An aspartate in an acidic loop marked one edge of the site, beside a stretch of strands and a short helix. The target was a DUF3024 domain-containing protein from Oceanospirillales, and the binder was a 121-residue nanobody. All structures here, and all gains, losses and ties, were computed rather than measured.

Target sequence: MDKKISANPALLSLSEVASDAHLRIQQDFADINPVIGVMQGMRRMGIPADVMSIDCLQTRKRILIVLHDEHPGLIQYQYTFIDQDPGDDYQAVKNTDFNADVLYHWISEYFMK

Starting nanobody: QVQLVETGGGLVQPGGSLRLSCTASGFTFGKLMLNWVRQAPGKGLEWLSGIFRPIGAKYYADSVKGRFTISRDNAKNTLYLQMNSLQPDDTAVYFCARVVLLTLGLFRTYWGQGTQVTVSS

Predicted starting complex, target first:
Amino acid sequence: MDKKISANPALLSLSEVASDAHLRIQQDFADINPVIGVMQGMRRMGIPADVMSIDCLQTRKRILIVLHDEHPGLIQYQYTFIDQDPGDDYQAVKNTDFNADVLYHWISEYFMK
Amino acid sequence: QVQLVETGGGLVQPGGSLRLSCTASGFTFGKLMLNWVRQAPGKGLEWLSGIFRPIGAKYYADSVKGRFTISRDNAKNTLYLQMNSLQPDDTAVYFCARVVLLTLGLFRTYWGQGTQVTVSS
Repeated sequence: MDKKISANPALLSLSEVASDAHLRIQQDFADINPVIGVMQGMRRMGIPADVMSIDCLQTRKRILIVLHDEHPGLIQYQYTFIDQDPGDDYQAVKNTDFNADVLYHWISEYFMK
Repeated sequence: QVQLVETGGGLVQPGGSLRLSCTASGFTFGKLMLNWVRQAPGKGLEWLSGIFRPIGAKYYADSVKGRFTISRDNAKNTLYLQMNSLQPDDTAVYFCARVVLLTLGLFRTYWGQGTQVTVSS
């Protein structure tokens, strides 16, 4: 079942937050450059979610973020690895508690361990 | 490398039931979705059902809702499809597929070899 992919305000907001956090990480850490990707293609299969990955290629660490339409006020996430399946355990924060400072700390604390 | 093997296909009468299994071998990596897909004779691929790994949600195409149930057993690295109320239009080769998230939003899909399901009176 094909579905039209359209703009998602939550994804646009998340993308702005990610851009800001990424800039701050580049300013503060000369030797890491997180790689950010967005996958919206699952919507074509009827799955109402977008995924953002934030990857450290050197350590293979990944922060996986899920924006699911049935939970529009939540940002669901987990700390994982590029080369591992996502776990069954995920954490959630309210979008009102999420900003570039929060994401900066997720990145710096997880990727710098 | 991941290898996917489907089992459980066969011949069944209309109204009958079958349970398909898909067992993966190899090491775990970036699986985002676990899926069942079928291809009826002379037709294209039809996505049937999937599990979205990050939140464990299950999804079904309208054509199979209420009749098919997807499930998994992580300890056995096995995906299942319980198919009830089968009709001749369900005749197809059934494939399991795994979508693996690469970096930069890219992805790769791994396919099993398929198992034949034939619904005939």

Numbering runs sequentially along each chain, without an antibody scheme. Every swap was made in the parent, meaning the best nanobody so far. The starting design could not be placed reliably on the target, so its contacts were unknown.

The first mutant changed glycine 105 to histidine in CDR3, the third binding loop; predicted binding diminished. It too lacked a reliable placement, leaving no contacts to explain the loss.

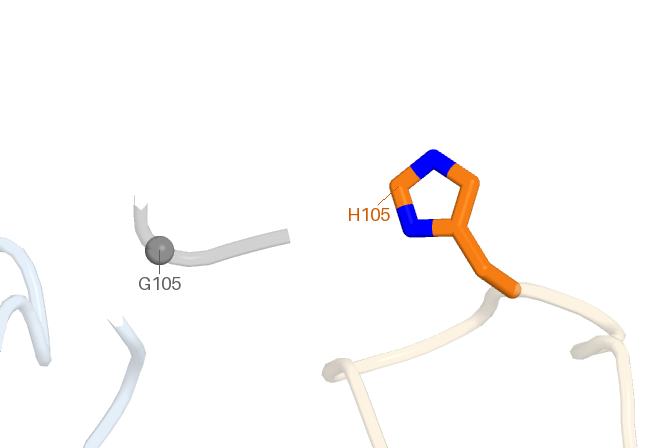
Glycine 105 to histidine, with the parent laid onto the mutant's pose, the old residue gray and the new orange; target residues, otherwise blue, are too distant to appear. Throughout, dashed lines are the polar contacts of just the one model drawn; the discussion ignores those that don't recur across predictions.

Following the swap of threonine 103 to leucine, also in CDR3, modelled binding was reduced. A small polar side chain had become larger and oily, but the pose remained too uncertain to interpret.

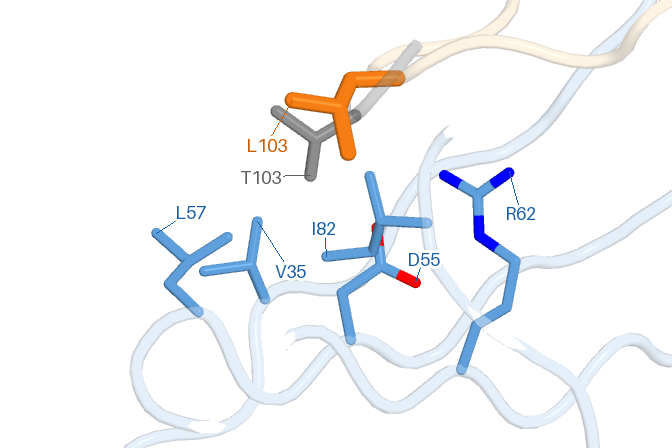
Threonine 103 to leucine, near target Val35, Asp55, Leu57, Arg62 and Ile82.

When CDR3 was changed from leucine 101 to aspartate, binding was expected to be poorer. No dependable pose emerged, though a charge would be costly if this position needed to be buried.

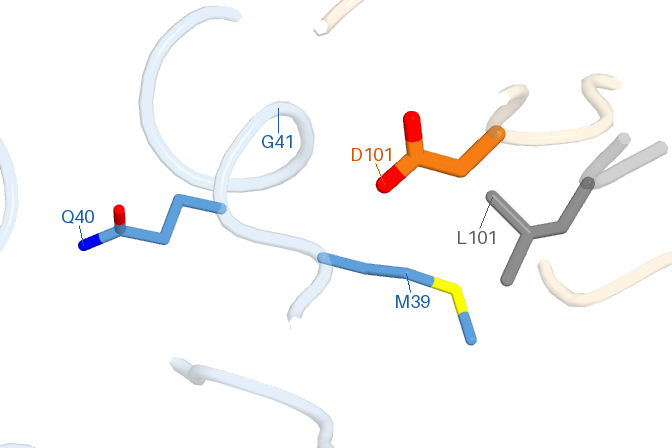
Leucine 101 to aspartate, the parent overlaid on the mutant's pose, with target Met39, Gln40 and Gly41.

The predicted effect of glycine 105 to serine was weaker binding. Even this small addition fared badly, and the unsettled model could not show why.

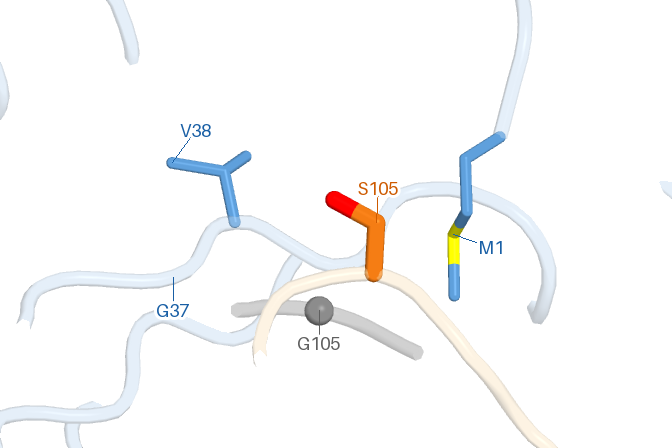
Glycine 105 to serine, beside target Met1, Gly37 and Val38.

Checked in silico, leucine 101 to methionine looked like a wash. The methionine did settle against target Val51, Arg62 and Leu64, with a backbone hydrogen bond to Arg62. Another flexible hydrophobic residue seemed acceptable, but the parent stayed unchanged.

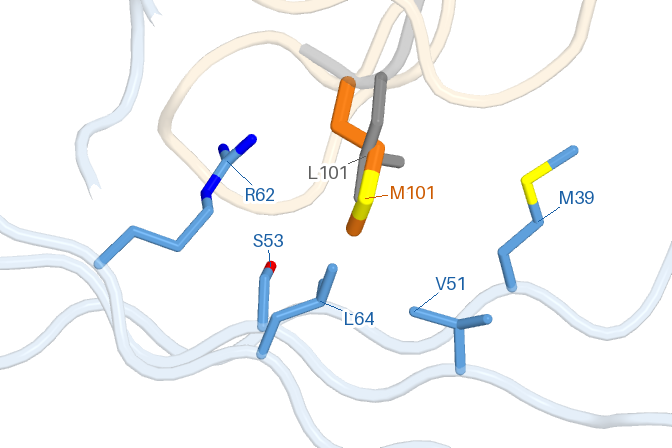
Leucine 101 to methionine, among target Met39, Val51, Arg62 and Leu64.

As a variant of the starting design, lysine 31 to valine in CDR1 was a stronger predicted binder and became the parent. Val31 rested against Asp85 in the target's acidic loop and made a backbone hydrogen bond to it. Lysine might seem the natural partner for aspartate, but a compact residue perhaps let the backbone approach more readily.

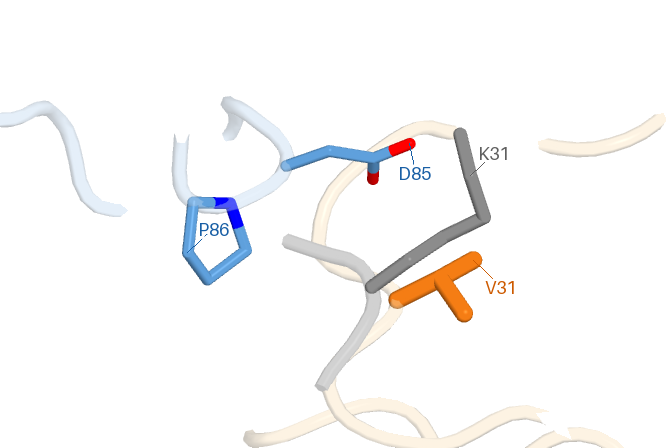
Lysine 31 to valine, beside target Asp85 and Pro86.

The next mutant changed glycine 105 to isoleucine, where the glycine grazed target Gly37, Val38, Met39 and Ser53; computed binding diminished sharply. The complex lost its reliable pose, suggesting that a branched side chain could not fit against this strand.

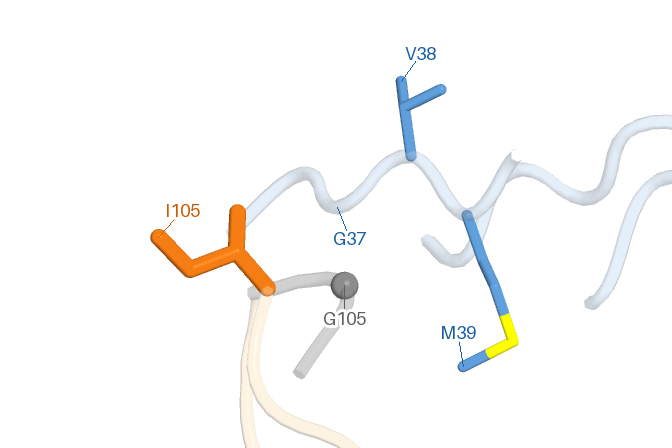
Glycine 105 to isoleucine, facing target Gly37, Val38 and Met39.

Leucine 102 to valine altered a CDR3 residue that made a backbone hydrogen bond to target Arg62. Following the swap, predicted binding was reduced, and the placement became uncertain. Valine branches close to the backbone and may have disfavored the loop shape behind that bond.

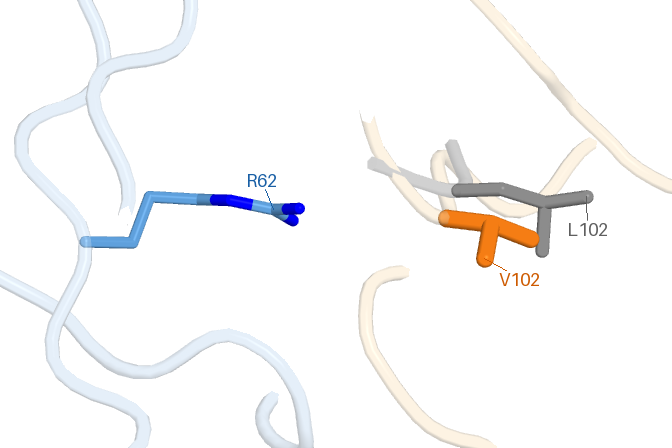
Leucine 102 to valine, with target Arg62.

Arginine 53 to leucine, in CDR2, replaced a residue that lay against target Asp85 and formed a salt bridge with it. With this swap, binding was expected to be far better, and the mutant became the parent. Leucine still touched Asp85, without the charge pairing. The contacts alone did not explain the gain, although an exposed salt bridge may not repay the cost of immobilizing and dehydrating an arginine.

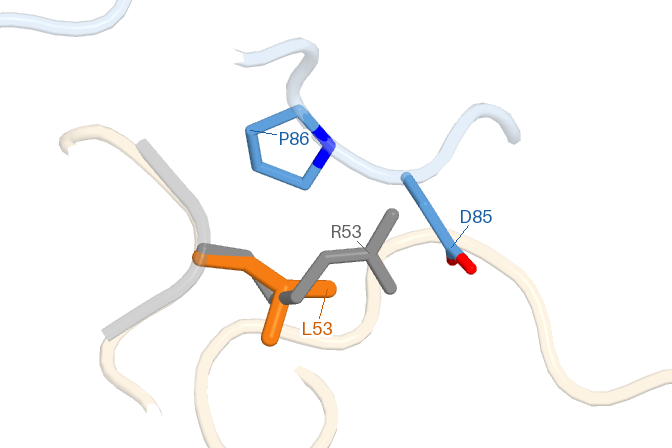
Arginine 53 to leucine, beside target Asp85 and Pro86.

Methionine 33 to valine shortened a CDR1 side chain lying on target Met42 and Ile47. The predicted effect was stronger binding, and the swap was carried forward. Valine kept both partners, so it probably covered the same hydrophobic patch with less flexibility to lose.

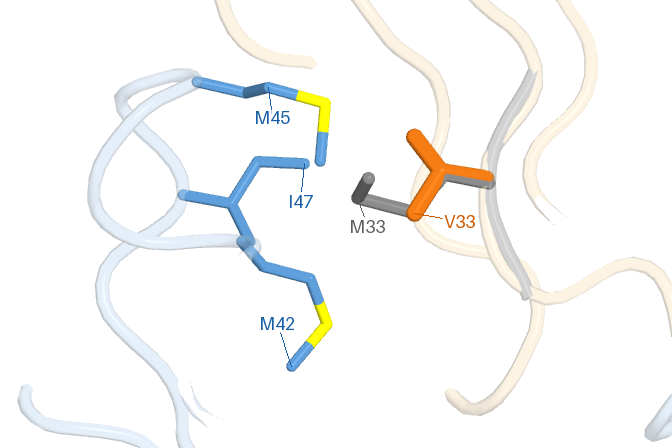
Methionine 33 to valine, against target Met42, Met45 and Ile47.

Valine 33 to tyrosine revisited that contact with target Met42 and Ile47. In silico, it looked like a large downgrade. Tyrosine kept Ile47 but traded Met42 for Met45, as though the ring were too big for the space valine had occupied.

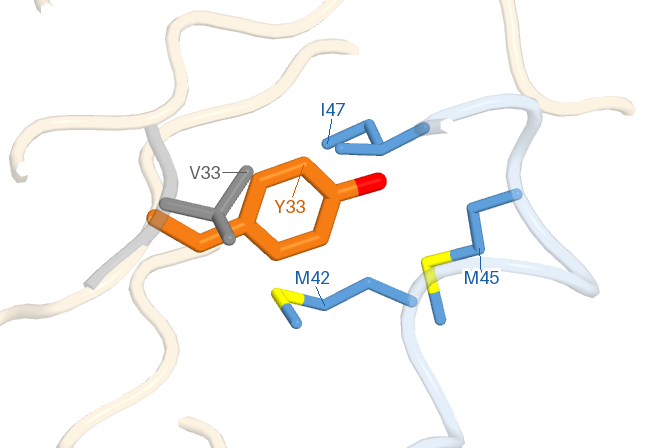
Valine 33 to tyrosine, against target Met42, Met45 and Ile47.

Phenylalanine 29 to arginine changed a CDR1 residue resting on target Asp83. This variant was predicted to bind about as well as the parent, which was retained. Arginine touched Asp83 without forming a salt bridge, while binder Thr103 lost contact with target Asp55. Neighboring opposite charges apparently brought no net benefit.

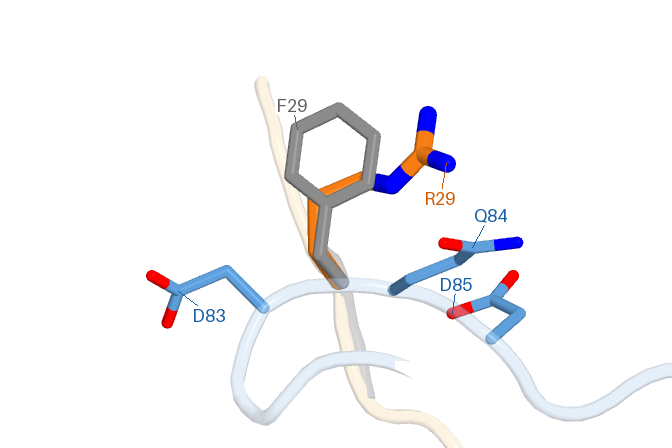
Phenylalanine 29 to arginine, near target Asp83, Gln84 and Asp85.

Another mutant changed leucine 101 to tryptophan, where leucine contacted target Met39 and Arg62 and made a backbone hydrogen bond to the latter; modelled binding diminished greatly. Tryptophan spread across target Gly37 to Met39 and Val51 to Ser53, abandoning Arg62. Binder Ile55 gained target Val66, but Thr103 left target Asp55. The large ring likely pulled CDR3 away from its supports.

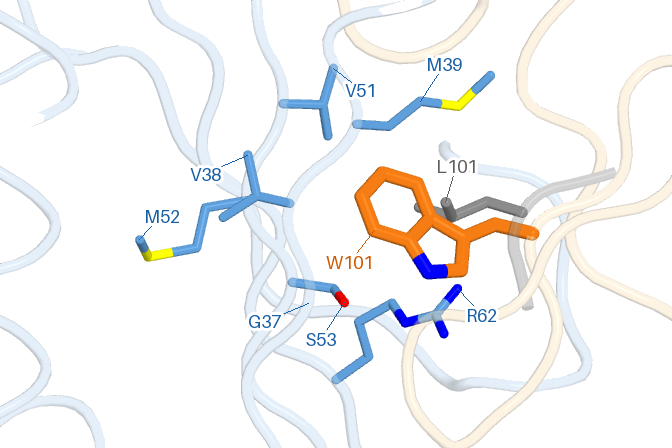
Leucine 101 to tryptophan, with target Gly37 to Met39, Val51 to Ser53, and Arg62.

Phenylalanine 52 to serine removed a CDR2 ring nestled among target Met42, Ile47, Ala49, Val51 and Val66. Following this swap, computed binding was greatly reduced, and no trustworthy pose remained. A small hydroxyl-bearing residue presumably left the hydrophobic center of the site unfilled.

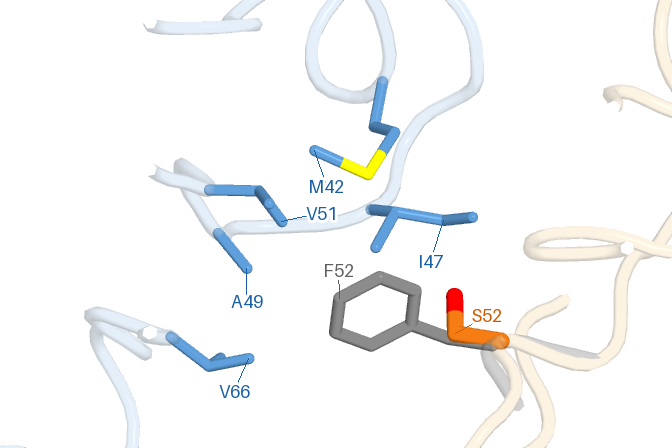
Phenylalanine 52 to serine, overlaid on the parent's pose, among target Met42, Ile47, Ala49, Val51 and Val66.

Glycine 105 to asparagine put an amide where the parent only brushed target Gly37 to Met39 and Ser53. With it, binding was expected to be poorer. Asparagine met Gly37 and hydrogen-bonded to the Val38 backbone. However, binder Leu101 lost target Met39 and its bond to Arg62, and binder Thr103 lost target Asp55. The new bond seemed not to repay that disturbance.

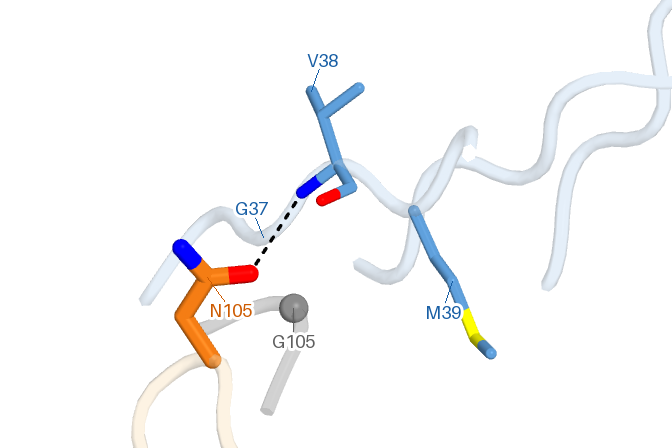
Glycine 105 to asparagine, facing target Gly37, Val38 and Met39.

Leucine 32 to phenylalanine enlarged a CDR1 residue seated on target Met39, Met42 and Val51. The predicted effect was weaker binding. The ring gave up Met39 and added target Leu64 and Pro86, while binder Thr103 again left Asp55. Reaching more residues may have come at the expense of fit.

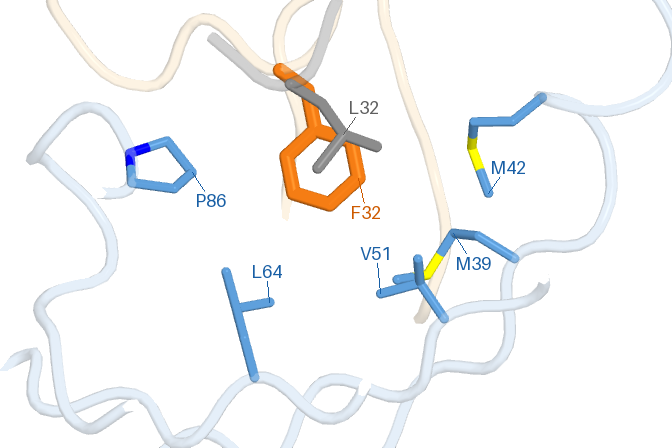
Leucine 32 to phenylalanine, among target Met39, Met42, Val51, Leu64 and Pro86.

Valine 31 to tyrosine replaced a residue that touched target Asp85 and made a backbone hydrogen bond there. Checked computationally, it looked like a downgrade. Both interactions survived and binder Leu53 regained a lapsed contact with Asp85, but binder Phe29 lost target Asp83. The extra bulk may have shifted CDR1.

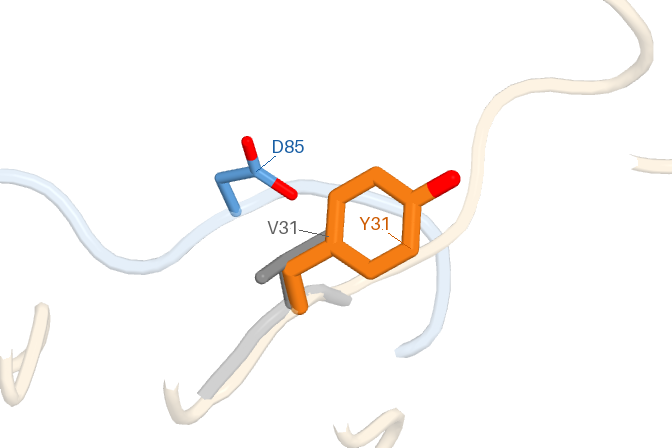
Valine 31 to tyrosine, beside target Asp85.

Glycine 105 to alanine added just a methyl group where glycine skimmed target Gly37 to Met39 and Ser53. This variant was a weaker predicted binder than the parent. Alanine only grazed target Ile36 and Gly37. Binder Phe29 gained target Gln84, and binder Trp47 hydrogen-bonded to the target's Met45 backbone. Meanwhile, target Met42 lost Phe52, Arg62 lost its bond to Leu101, and Asp55 lost Thr103, suggesting that the whole nanobody had shifted.

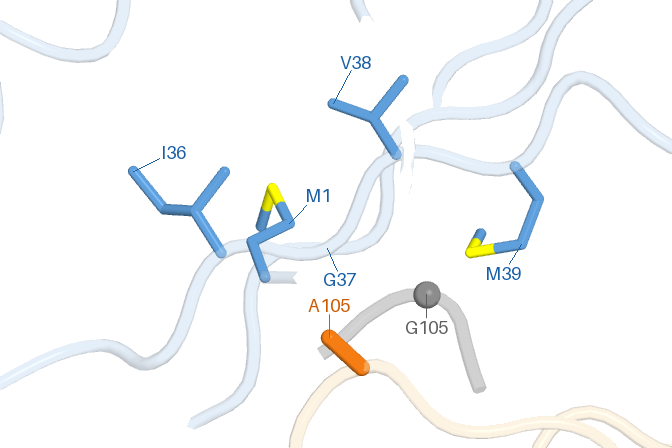
Glycine 105 to alanine, near target Met1 and Ile36 to Met39.

Threonine 103 to tyrosine enlarged a residue tucked against target Asp55 and Ile82; predicted binding diminished steeply. Tyrosine lay on target Leu57 instead. Binder Trp47 gained the bond to Met45, but Phe52 left target Met42 and Leu101 lost its bond to Arg62. The ring was probably too large, consistent with leucine's earlier poor showing here.

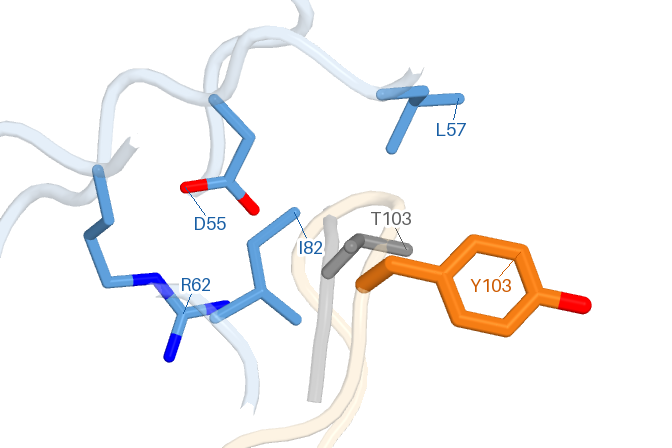
Threonine 103 to tyrosine, near target Asp55, Leu57, Arg62 and Ile82.

The highest-ranked design combined lysine 31 to valine, methionine 33 to valine and arginine 53 to leucine. It had a confidently modelled interface and was predicted to bind far better than the start.

Final nanobody: QVQLVETGGGLVQPGGSLRLSCTASGFTFGVLVLNWVRQAPGKGLEWLSGIFLPIGAKYYADSVKGRFTISRDNAKNTLYLQMNSLQPDDTAVYFCARVVLLTLGLFRTYWGQGTQVTVSS

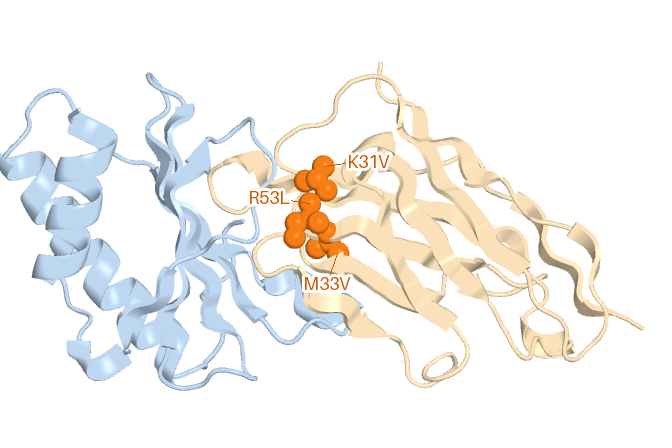
The final complex, with the target pale blue, the nanobody pale orange and the changed side chains as orange spheres.

The predictions favored well-fitted hydrophobic residues over the target's Met39, Met42, Ile47 and Val51: phenylalanine at binder position 52, leucine at 32, compact valine at 33, and leucine or perhaps methionine at 101. Around them, binder Trp47, Pro54, Ile55, Tyr59, Val99, Leu104 and Phe107 made contacts that no swap tested. Backbone hydrogen bonds tied binder positions 30 and 31 to target Asp85, and 101 and 102 to target Arg62.

Near the acidic loop, the models preferred valine at 31 and leucine at 53 to positively charged residues, and arginine at 29 added nothing. In CDR3 they favored keeping Leu102, the small Thr103 and especially Gly105, where every replacement tried ranked lower. They argued against aspartate at 101, serine at 52, and aromatic rings at 31, 32, 33, 101 or 103, even when a ring reached more of the target.